Interviewer: The target is the FeoA domain protein from Fannyhessea vaginae.

Target sequence: MQQNKTVEIHGMSGDCMPLSFMREGSVCRVCAVRGNDDTKHHITSLGFVDGALVEIISKLSGSVIVRIKGTTFGIGSEIARRIYVH

Starting nanobody sequence: EVQLLESGGGEVQPGGSLRLSCAASGFTISSYYMSWYRQAPGKQREWVSTINYGGSTYYAESVKGRFTISRDNAKNTLYLQMSSLRAEDTAVYYCAKHPFEIWALNGGPFEYWGQGTLVTVKP

Predicted complex (target, then binder):
Amino acid sequence: MQQNKTVEIHGMSGDCMPLSFMREGSVCRVCAVRGNDDTKHHITSLGFVDGALVEIISKLSGSVIVRIKGTTFGIGSEIARRIYVH
Amino acid sequence: EVQLLESGGGEVQPGGSLRLSCAASGFTISSYYMSWYRQAPGKQREWVSTINYGGSTYYAESVKGRFTISRDNAKNTLYLQMSSLRAEDTAVYYCAKHPFEIWALNGGPFEYWGQGTLVTVKP
């Protein structure tokens, strides 16, 4: 499907990856949030919007603790896979 | 209707133990991330502990090693076993249901909350 053999990669922005893949102590920026409308609205309402700075505080069992705009959140694995960062 | 009813609070001496319970109705607790929070007089509400779908547990640094979150799915009840209690643990303790797999460490506007149970650690 799509324009060429790399279209899926371009659709996700070539250097964006799920938040769940980031290492502890790294700092990254939100590039996309995926999911149904309710989930996206909830995540973006917490400050996970394009360009927002995210600090990875710790990771445990697929969950991550992150800081964004001075607020610290625990994020379960399903949601961490829907937040894309670079 | 979602209801959360905390119990088990009371007065205790330093070094003592208490077990808090949170009876849930209107939903199945094993299907949601569930948490305990606490609020001391004049302070912001703070996160204490969370248990996920699979039973994995997370703790605030201030309670790690002293508190244990657990649940009994047959009774639809969340627990917080507190030991080695200190004066700074004095607070109203709240049970919270998270509608998503996200919890703000000072609580958020989307959680369902119980009425709280008071824990007082006497000097």
């Amino acid at each position: 499907m799509q324009q060429n053999k790399t279209v899926e990669i371009h659709g996700m922005s070539g250097d964006c990856m799920p938040l769940s893949f980031m290492r502890e102590g790294s700092v990254c920026r939100v590039c996309a949030v995926r999911g149904n409308d309710d989930t996206k609205h909830h995540i973006t309402s917490l400050g996970f919007v394009d360009g927002a700075l995210v600090e990875i505080i710790s990771k445990l069992s697929g969950s991550v603790i992150v800081r964004i705009k001075g607020t610290t959140f625990g994020i379960g694995s399903e949601i961490a896979r829907r937040i894309y960062v670079h | 209707e979602v209801q959360l009813l905390e119990s088990g609070g009371g007065e205790v001496q330093p070094g003592g133990s208490l077990r808090l319970s949170c009876a849930a109705s209107g939903f199945t607790i094993s299907s949601y991330y569930m948490s305990w929070y606490r609020q001391a007089p004049g302070k912001q509400r703070e996160w204490v502990s969370t248990i996920n779908y699979g039973g994995s547990t997370y703790y605030a640094e201030s309670v790690k090693g002293r508190f244990t979150i657990s649940r009994d799915n047959a009774k639809n009840t969340l627990y917080l076993q507190m030991s080695s209690l200190r004066a700074e643990d004095t607070a109203v303790y709240y049970c919270a249901k998270h509608p998503f797999e996200i919890w703000a460490l000072n609580g958020g506007p989307f959680e369902y909350w119980g009425q709280g149970t008071l824990v007082t650690v006497k000097p």

Designer: Every structure and effect discussed here is predicted, and none rests on measured binding.

Interviewer: The first trial pairs I102P with A104L in the binder's CDR3. What happens?

Designer: The pair is predicted to diminish binding greatly. At the start, binder Ile102 rests against the target's Leu46, Phe73 and Ile79, and Ala104 also touches Phe73. The variant cannot be placed reliably. Proline may distort the loop, or leucine may crowd that hydrophobic patch, but their effects can't be separated.

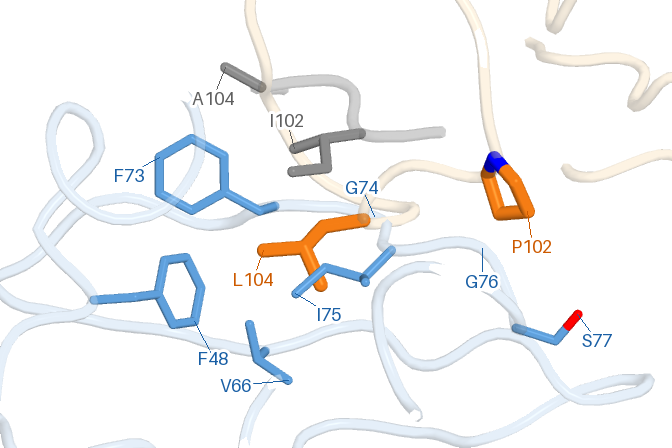
I102P and A104L are overlaid on the earlier pose near target Phe48, Phe73 and Ile75, with old side chains gray, new ones orange and target residues blue. These views use one predicted model apiece and draw its polar contacts as dashes; the text follows the consensus of the predictions, so the two can differ.

Interviewer: What about F100P with E101G, in the same loop?

Designer: That ranks far lower than the starting design. Binder Phe100 normally lies against target His42, while Glu101 touches the target's Glu78 and Ile79 and hydrogen-bonds to the backbones of Gly76 and Glu78. With both replaced, no dependable pose emerges, and this trial alone can't assign the blame.

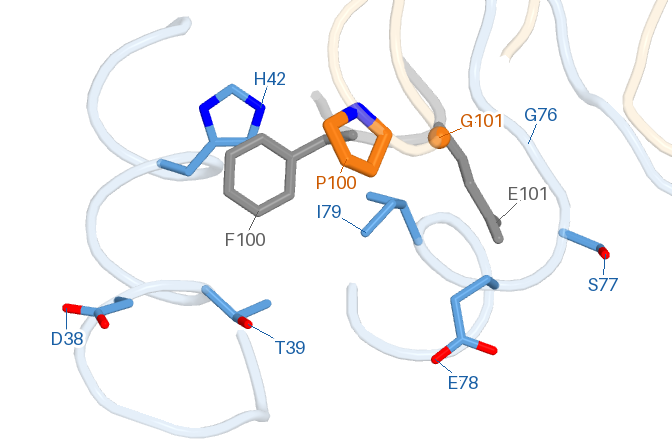
F100P and E101G appear with target His42, Gly76, Glu78 and Ile79.

Interviewer: And I29F, in CDR1?

Designer: The predicted effect is negative. Neither isoleucine nor phenylalanine keeps a steady contact with the target, so the interface doesn't explain it. The larger ring might disturb the shape of CDR1.

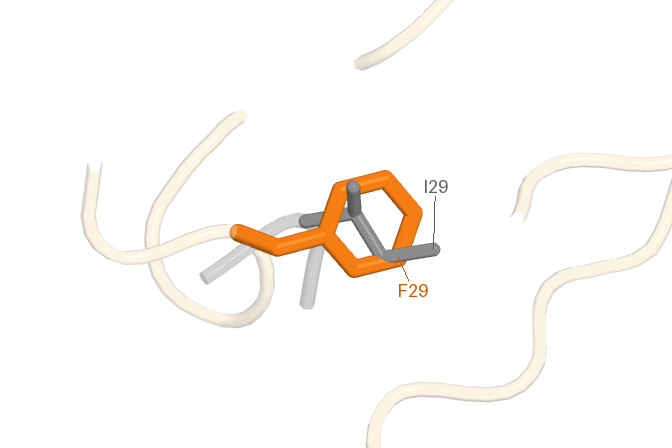
I29F is shown with no target residue close enough to draw.

Interviewer: How do F100H and I102K fare together in CDR3?

Designer: They are expected to hurt badly. The original side chains cover the target's His42 and its patch of Leu46, Phe73 and Ile79, whereas the variant has no clear placement. Burying a charged lysine among hydrophobic residues is usually costly, though the histidine could also be responsible.

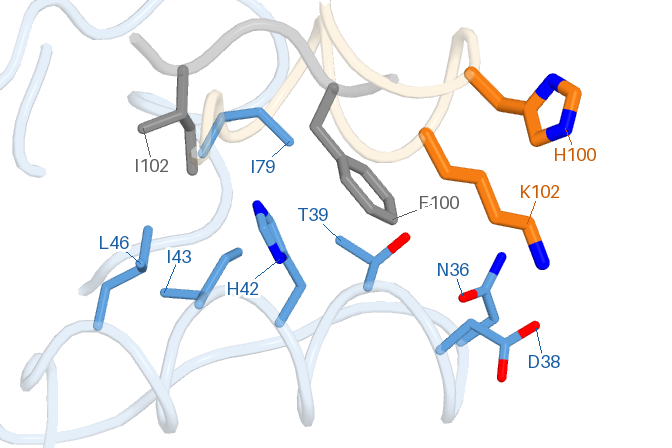
F100H and I102K are overlaid on the earlier pose beside target His42, Leu46 and Ile79.

Interviewer: What does F100H do alone?

Designer: It too is computed to be strongly unfavorable. Phenylalanine sits against target His42, but with histidine the whole pose becomes uncertain, even without the lysine. I infer that a smaller, more polar ring is a poor substitute against this helix.

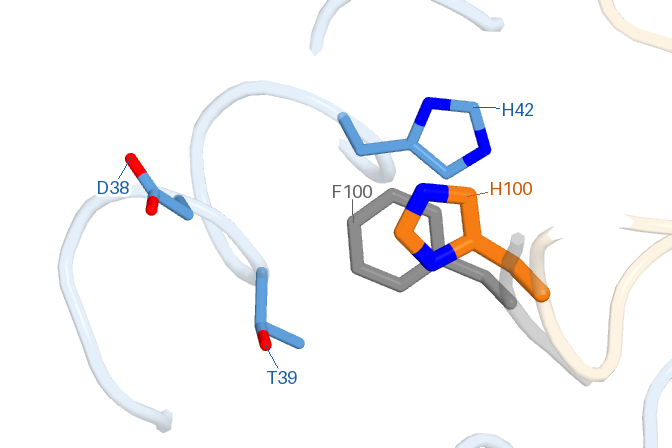
F100H is drawn with target Asp38, Thr39 and His42.

Interviewer: And F100P alone?

Designer: It ranks far lower. The ring that meets target His42 is gone, and again no reliable complex forms. Proline offers less surface and restricts the backbone, either of which could matter. This mutation is enough to account for the earlier result with E101G, leaving glycine's own effect open.

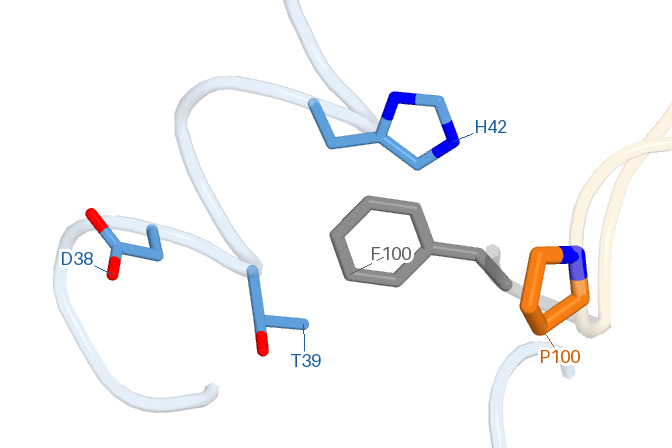
F100P appears beside target Asp38, Thr39 and His42.

Interviewer: What is predicted for its neighbor, E101L?

Designer: A large loss of binding. Binder Glu101 hydrogen-bonds to the backbone of target Glu78, near the start of a helix, where a negative charge is often welcome. Leucine's side chain offers bulk without hydrogen bonding, which may be why the variant finds no settled position.

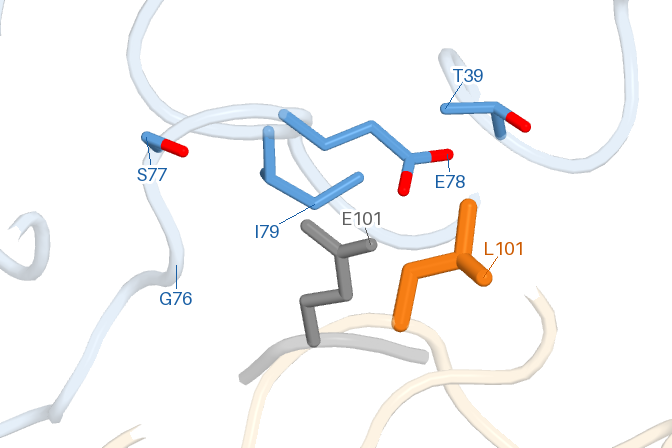
E101L is shown with target Gly76, Ser77, Glu78 and Ile79.

Interviewer: How about Y33K, in CDR1?

Designer: The predicted effect is strongly negative. Binder Tyr33 lies against target Gly76, and the lysine variant has no trustworthy pose. Glycine leaves its backbone exposed, and a flat ring probably covers it better than a flexible, charged chain.

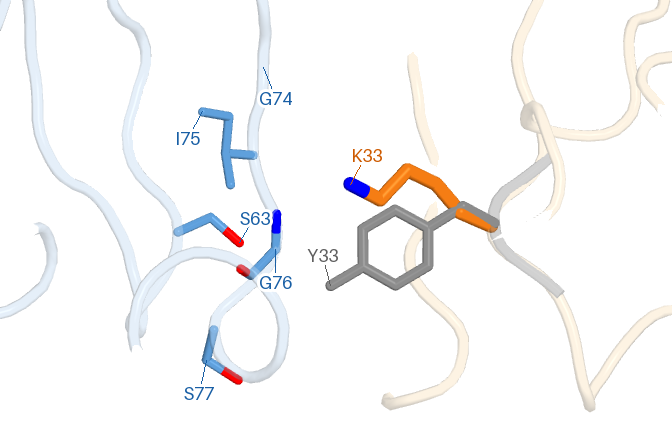
Y33K is overlaid on the earlier pose near target Ser63, Gly76 and Ser77.

Interviewer: What does L105H do in CDR3?

Designer: It is computed to be about neutral, so the starting design remains the current lead. Histidine keeps leucine's backbone hydrogen bond with target Thr72 and its contacts with Thr72 and Phe73, and adds Ile65. Binder Ile102 meanwhile trades target Ile79 for Phe48 and Ile75. The backbone bond may matter more at position 105 than the exact side chain.

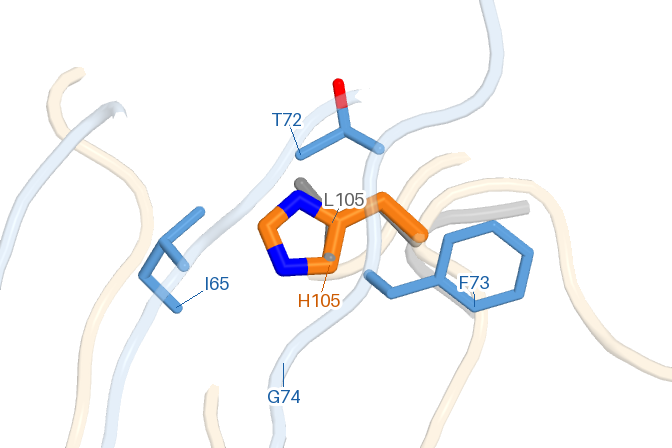
L105H is drawn with target Ile65, Thr72, Phe73 and Gly74.

Interviewer: And W103A, also in CDR3?

Designer: That is expected to hurt severely. Binder Trp103 rests on target Gly74 and forms a backbone hydrogen bond with it, while the alanine variant can't be positioned with confidence. Alanine could in principle make the same bond, so the broad indole ring probably supplies important packing or supports the loop.

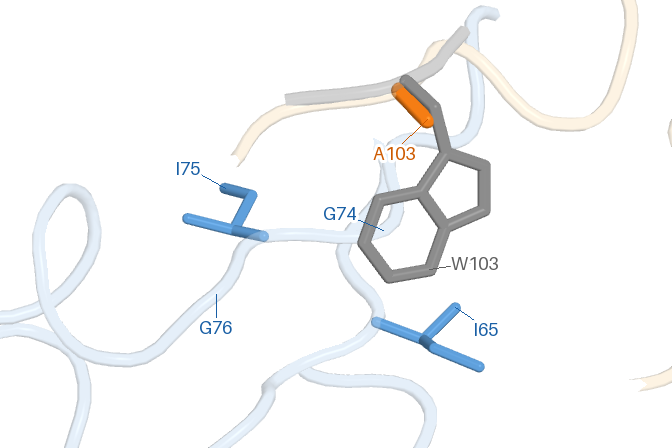
W103A appears with target Ile65, Gly74, Ile75 and Gly76.

Interviewer: Where does Y33S rank?

Designer: Far lower than the current lead. Without the binder's ring over target Gly76, the pose is again unreliable. Serine retains a hydroxyl but lacks tyrosine's reach and flat surface. Together with the lysine result, this suggests that the ring itself matters.

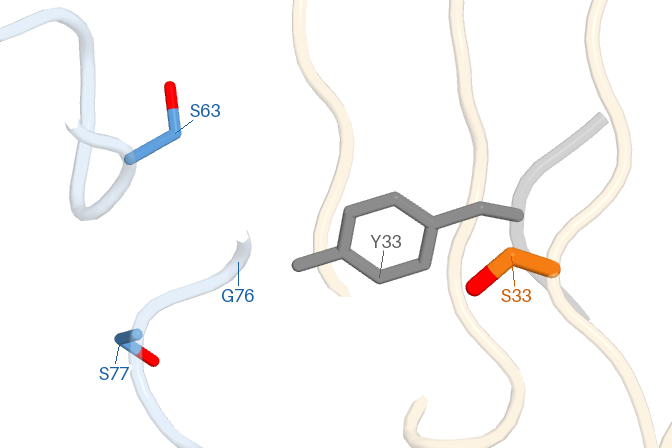
Y33S is shown near target Ser63, Gly76 and Ser77.

Interviewer: What happens with A104N, in CDR3?

Designer: It is predicted to boost binding, and this variant becomes the current lead. Asparagine touches target Phe73, as alanine does. Elsewhere, binder Asn106 gains a hydrogen bond to the backbone of target Thr72, and binder Tyr58 and Glu101 pick up packing against target Ser61 and Gly76, respectively. Binder Phe110 loses target His42. The benefit may come from a subtle reseating of the loop along the target strand.

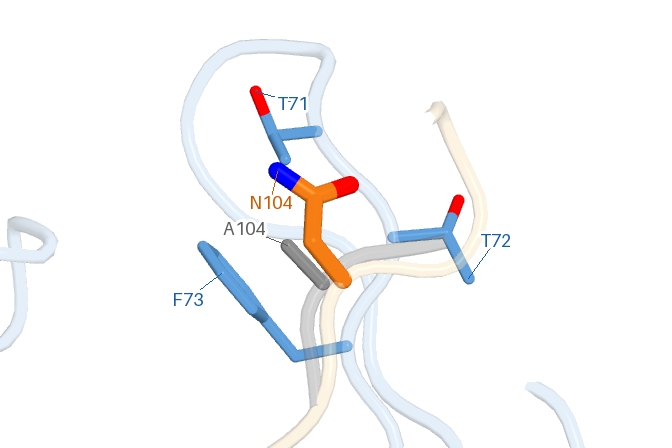
A104N is drawn beside target Thr71, Thr72 and Phe73.

Interviewer: From there, how do E101Y and N104S do together?

Designer: They are computed to be highly unfavorable. Tyr101 keeps the backbone bond with target Gly76 but loses glutamate's hydrogen bonds to the backbones of Ser77 and Glu78. Ser104 still touches target Phe73, yet binder Asn106 lets go of Thr72. New hydrogen bonds from binder Tyr33 and Tyr53 to target Glu78 apparently don't compensate. Either mutation could be responsible.

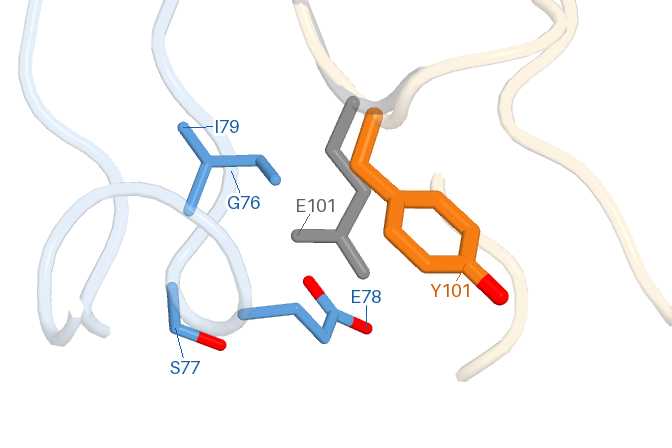
E101Y appears with target Gly76, Ser77, Glu78 and Ile79.

Interviewer: What about S56I in CDR2, combined with E101G?

Designer: The pair is expected to help, and both join A104N in the current lead. Position 56 only grazes target Ser61, before and after. Gly101 keeps the backbone bond with target Gly76 and gives up glutamate's other contacts, while binder Tyr33 and Tyr53 hydrogen-bond to target Glu78. The binder also loses hydrogen bonds to target Ser61 and Thr72, and Ile102's contact with Ile79.

Glycine may let the loop settle where leucine or tyrosine would crowd it. However, the Glu78 bonds also appear in the previous trial, so they can't explain the gain alone, and neither mutation is isolated.

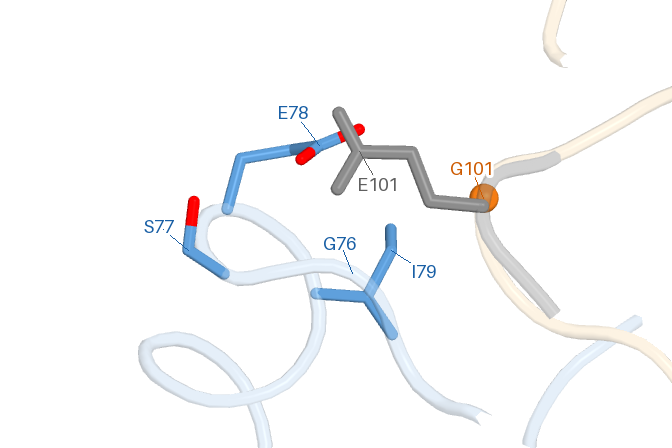
E101G is shown beside target Gly76, Ser77, Glu78 and Ile79.

Interviewer: How does Y59M, in CDR2, compare?

Designer: It ranks about level and isn't carried forward. Tyrosine and methionine both just brush target Leu60, which suggests that this side chain contributes little to the interface.

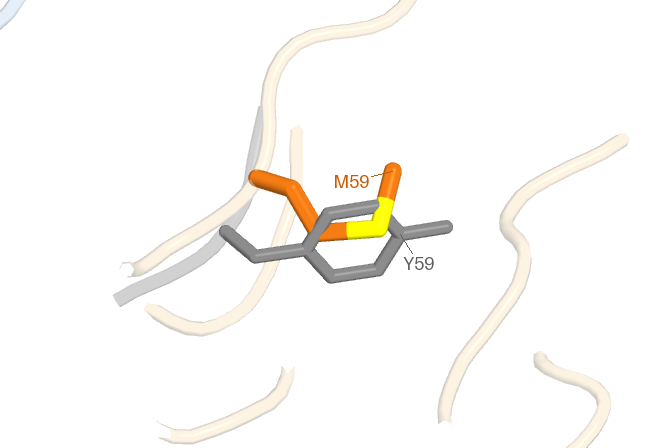
Y59M is pictured with no target residue near enough to include.

Interviewer: And Y33M?

Designer: It is predicted to diminish binding sharply. In the current lead, Tyr33 touches target Gly76 and Glu78 and hydrogen-bonds to the latter. Methionine holds no lasting contact, and binder Ile102 shifts from target Phe48 toward Ile43 and Ile79. Hydrophobicity alone seems unable to replace a ring that carries a hydrogen-bond donor.

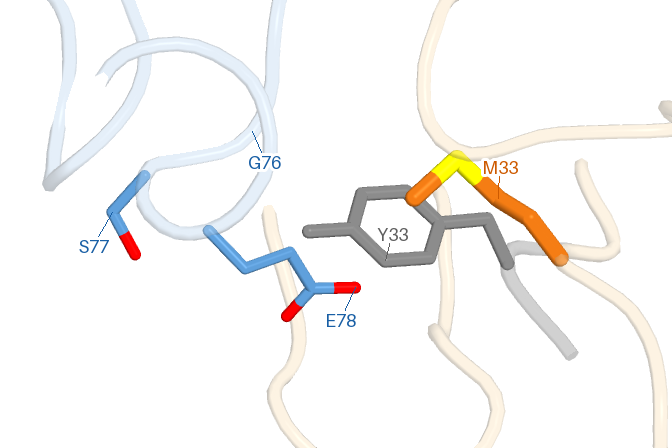
Y33M is drawn with target Gly76, Ser77 and Glu78.

Interviewer: What is the effect of Y58L, in CDR2?

Designer: The predicted effect is positive, so the mutation enters the current lead. Tyrosine lies against target Ser61 and Ser63, whereas leucine meets Leu60 and Ser63. A compact, branched side chain probably makes a better hydrophobic match with Leu60 on this strand.

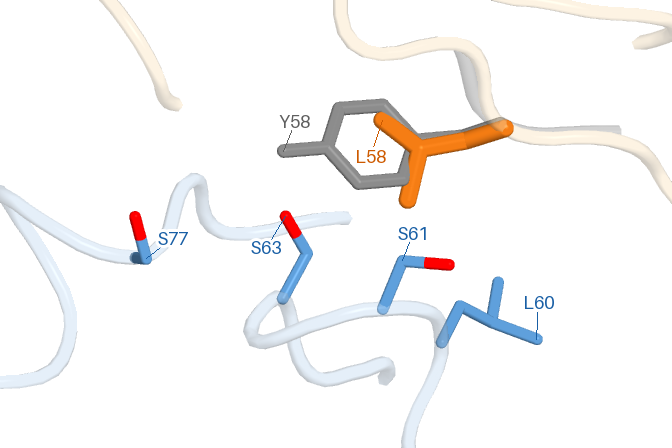
Y58L appears with target Leu60, Ser61 and Ser63.

Interviewer: How does F100P fare on this background?

Designer: It ranks lower and isn't kept. Binder Phe100 now contacts target Asp38, Thr39 and His42, while proline merely skims Thr39 and Ile79. Binder Pro99 picks up His42, but Ile102 loses target Phe48. A pose survives this time, yet the helix still seems to prefer the phenyl ring.

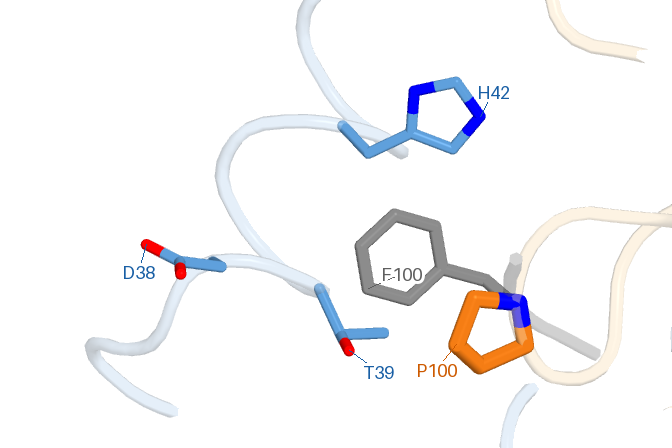
F100P is shown against target Asp38, Thr39 and His42.

Interviewer: Which design is best overall?

Designer: The one carrying S56I, Y58L, E101G and A104N. It ranks far higher than the start, and its interface is predicted with confidence.

Final sequence: EVQLLESGGGEVQPGGSLRLSCAASGFTISSYYMSWYRQAPGKQREWVSTINYGGITLYAESVKGRFTISRDNAKNTLYLQMSSLRAEDTAVYYCAKHPFGIWNLNGGPFEYWGQGTLVTVKP

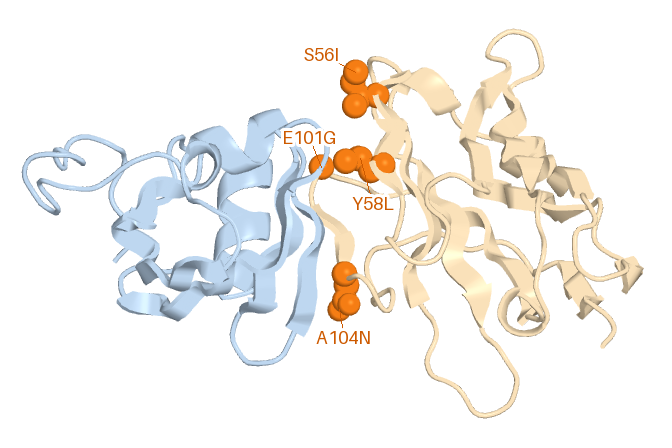
The whole final complex shows the target in pale blue, the binder in pale orange and the side chains that differ from the start as orange spheres.

Interviewer: What does this target want from a binder?

Designer: The predictions favor a CDR3 that runs along the target's strand, with binder positions 101, 103 and 105 making backbone hydrogen bonds to target Gly76, Gly74 and Thr72. They also favor three aromatic binder residues: Phe100 against the helix bearing His42, Trp103 over Gly74 and Ile75, and Tyr33 covering Gly76 while bonding to Glu78. Hydrophobic Ile102 fills the target's patch of Leu46, Phe48, Phe73 and Ile75, with binder Phe110 alongside on His42 and Leu46.

Around that core, the predictions favor leucine at binder position 58, asparagine at 104, and glycine at 101 together with isoleucine at 56. Histidine at 105 and methionine at 59 are tolerated. They argue against the tested replacements of Tyr33, Phe100 and Trp103, and against leucine at 101. Tyrosine at 101 and proline or lysine at 102 also look risky, though that evidence comes only from paired mutations.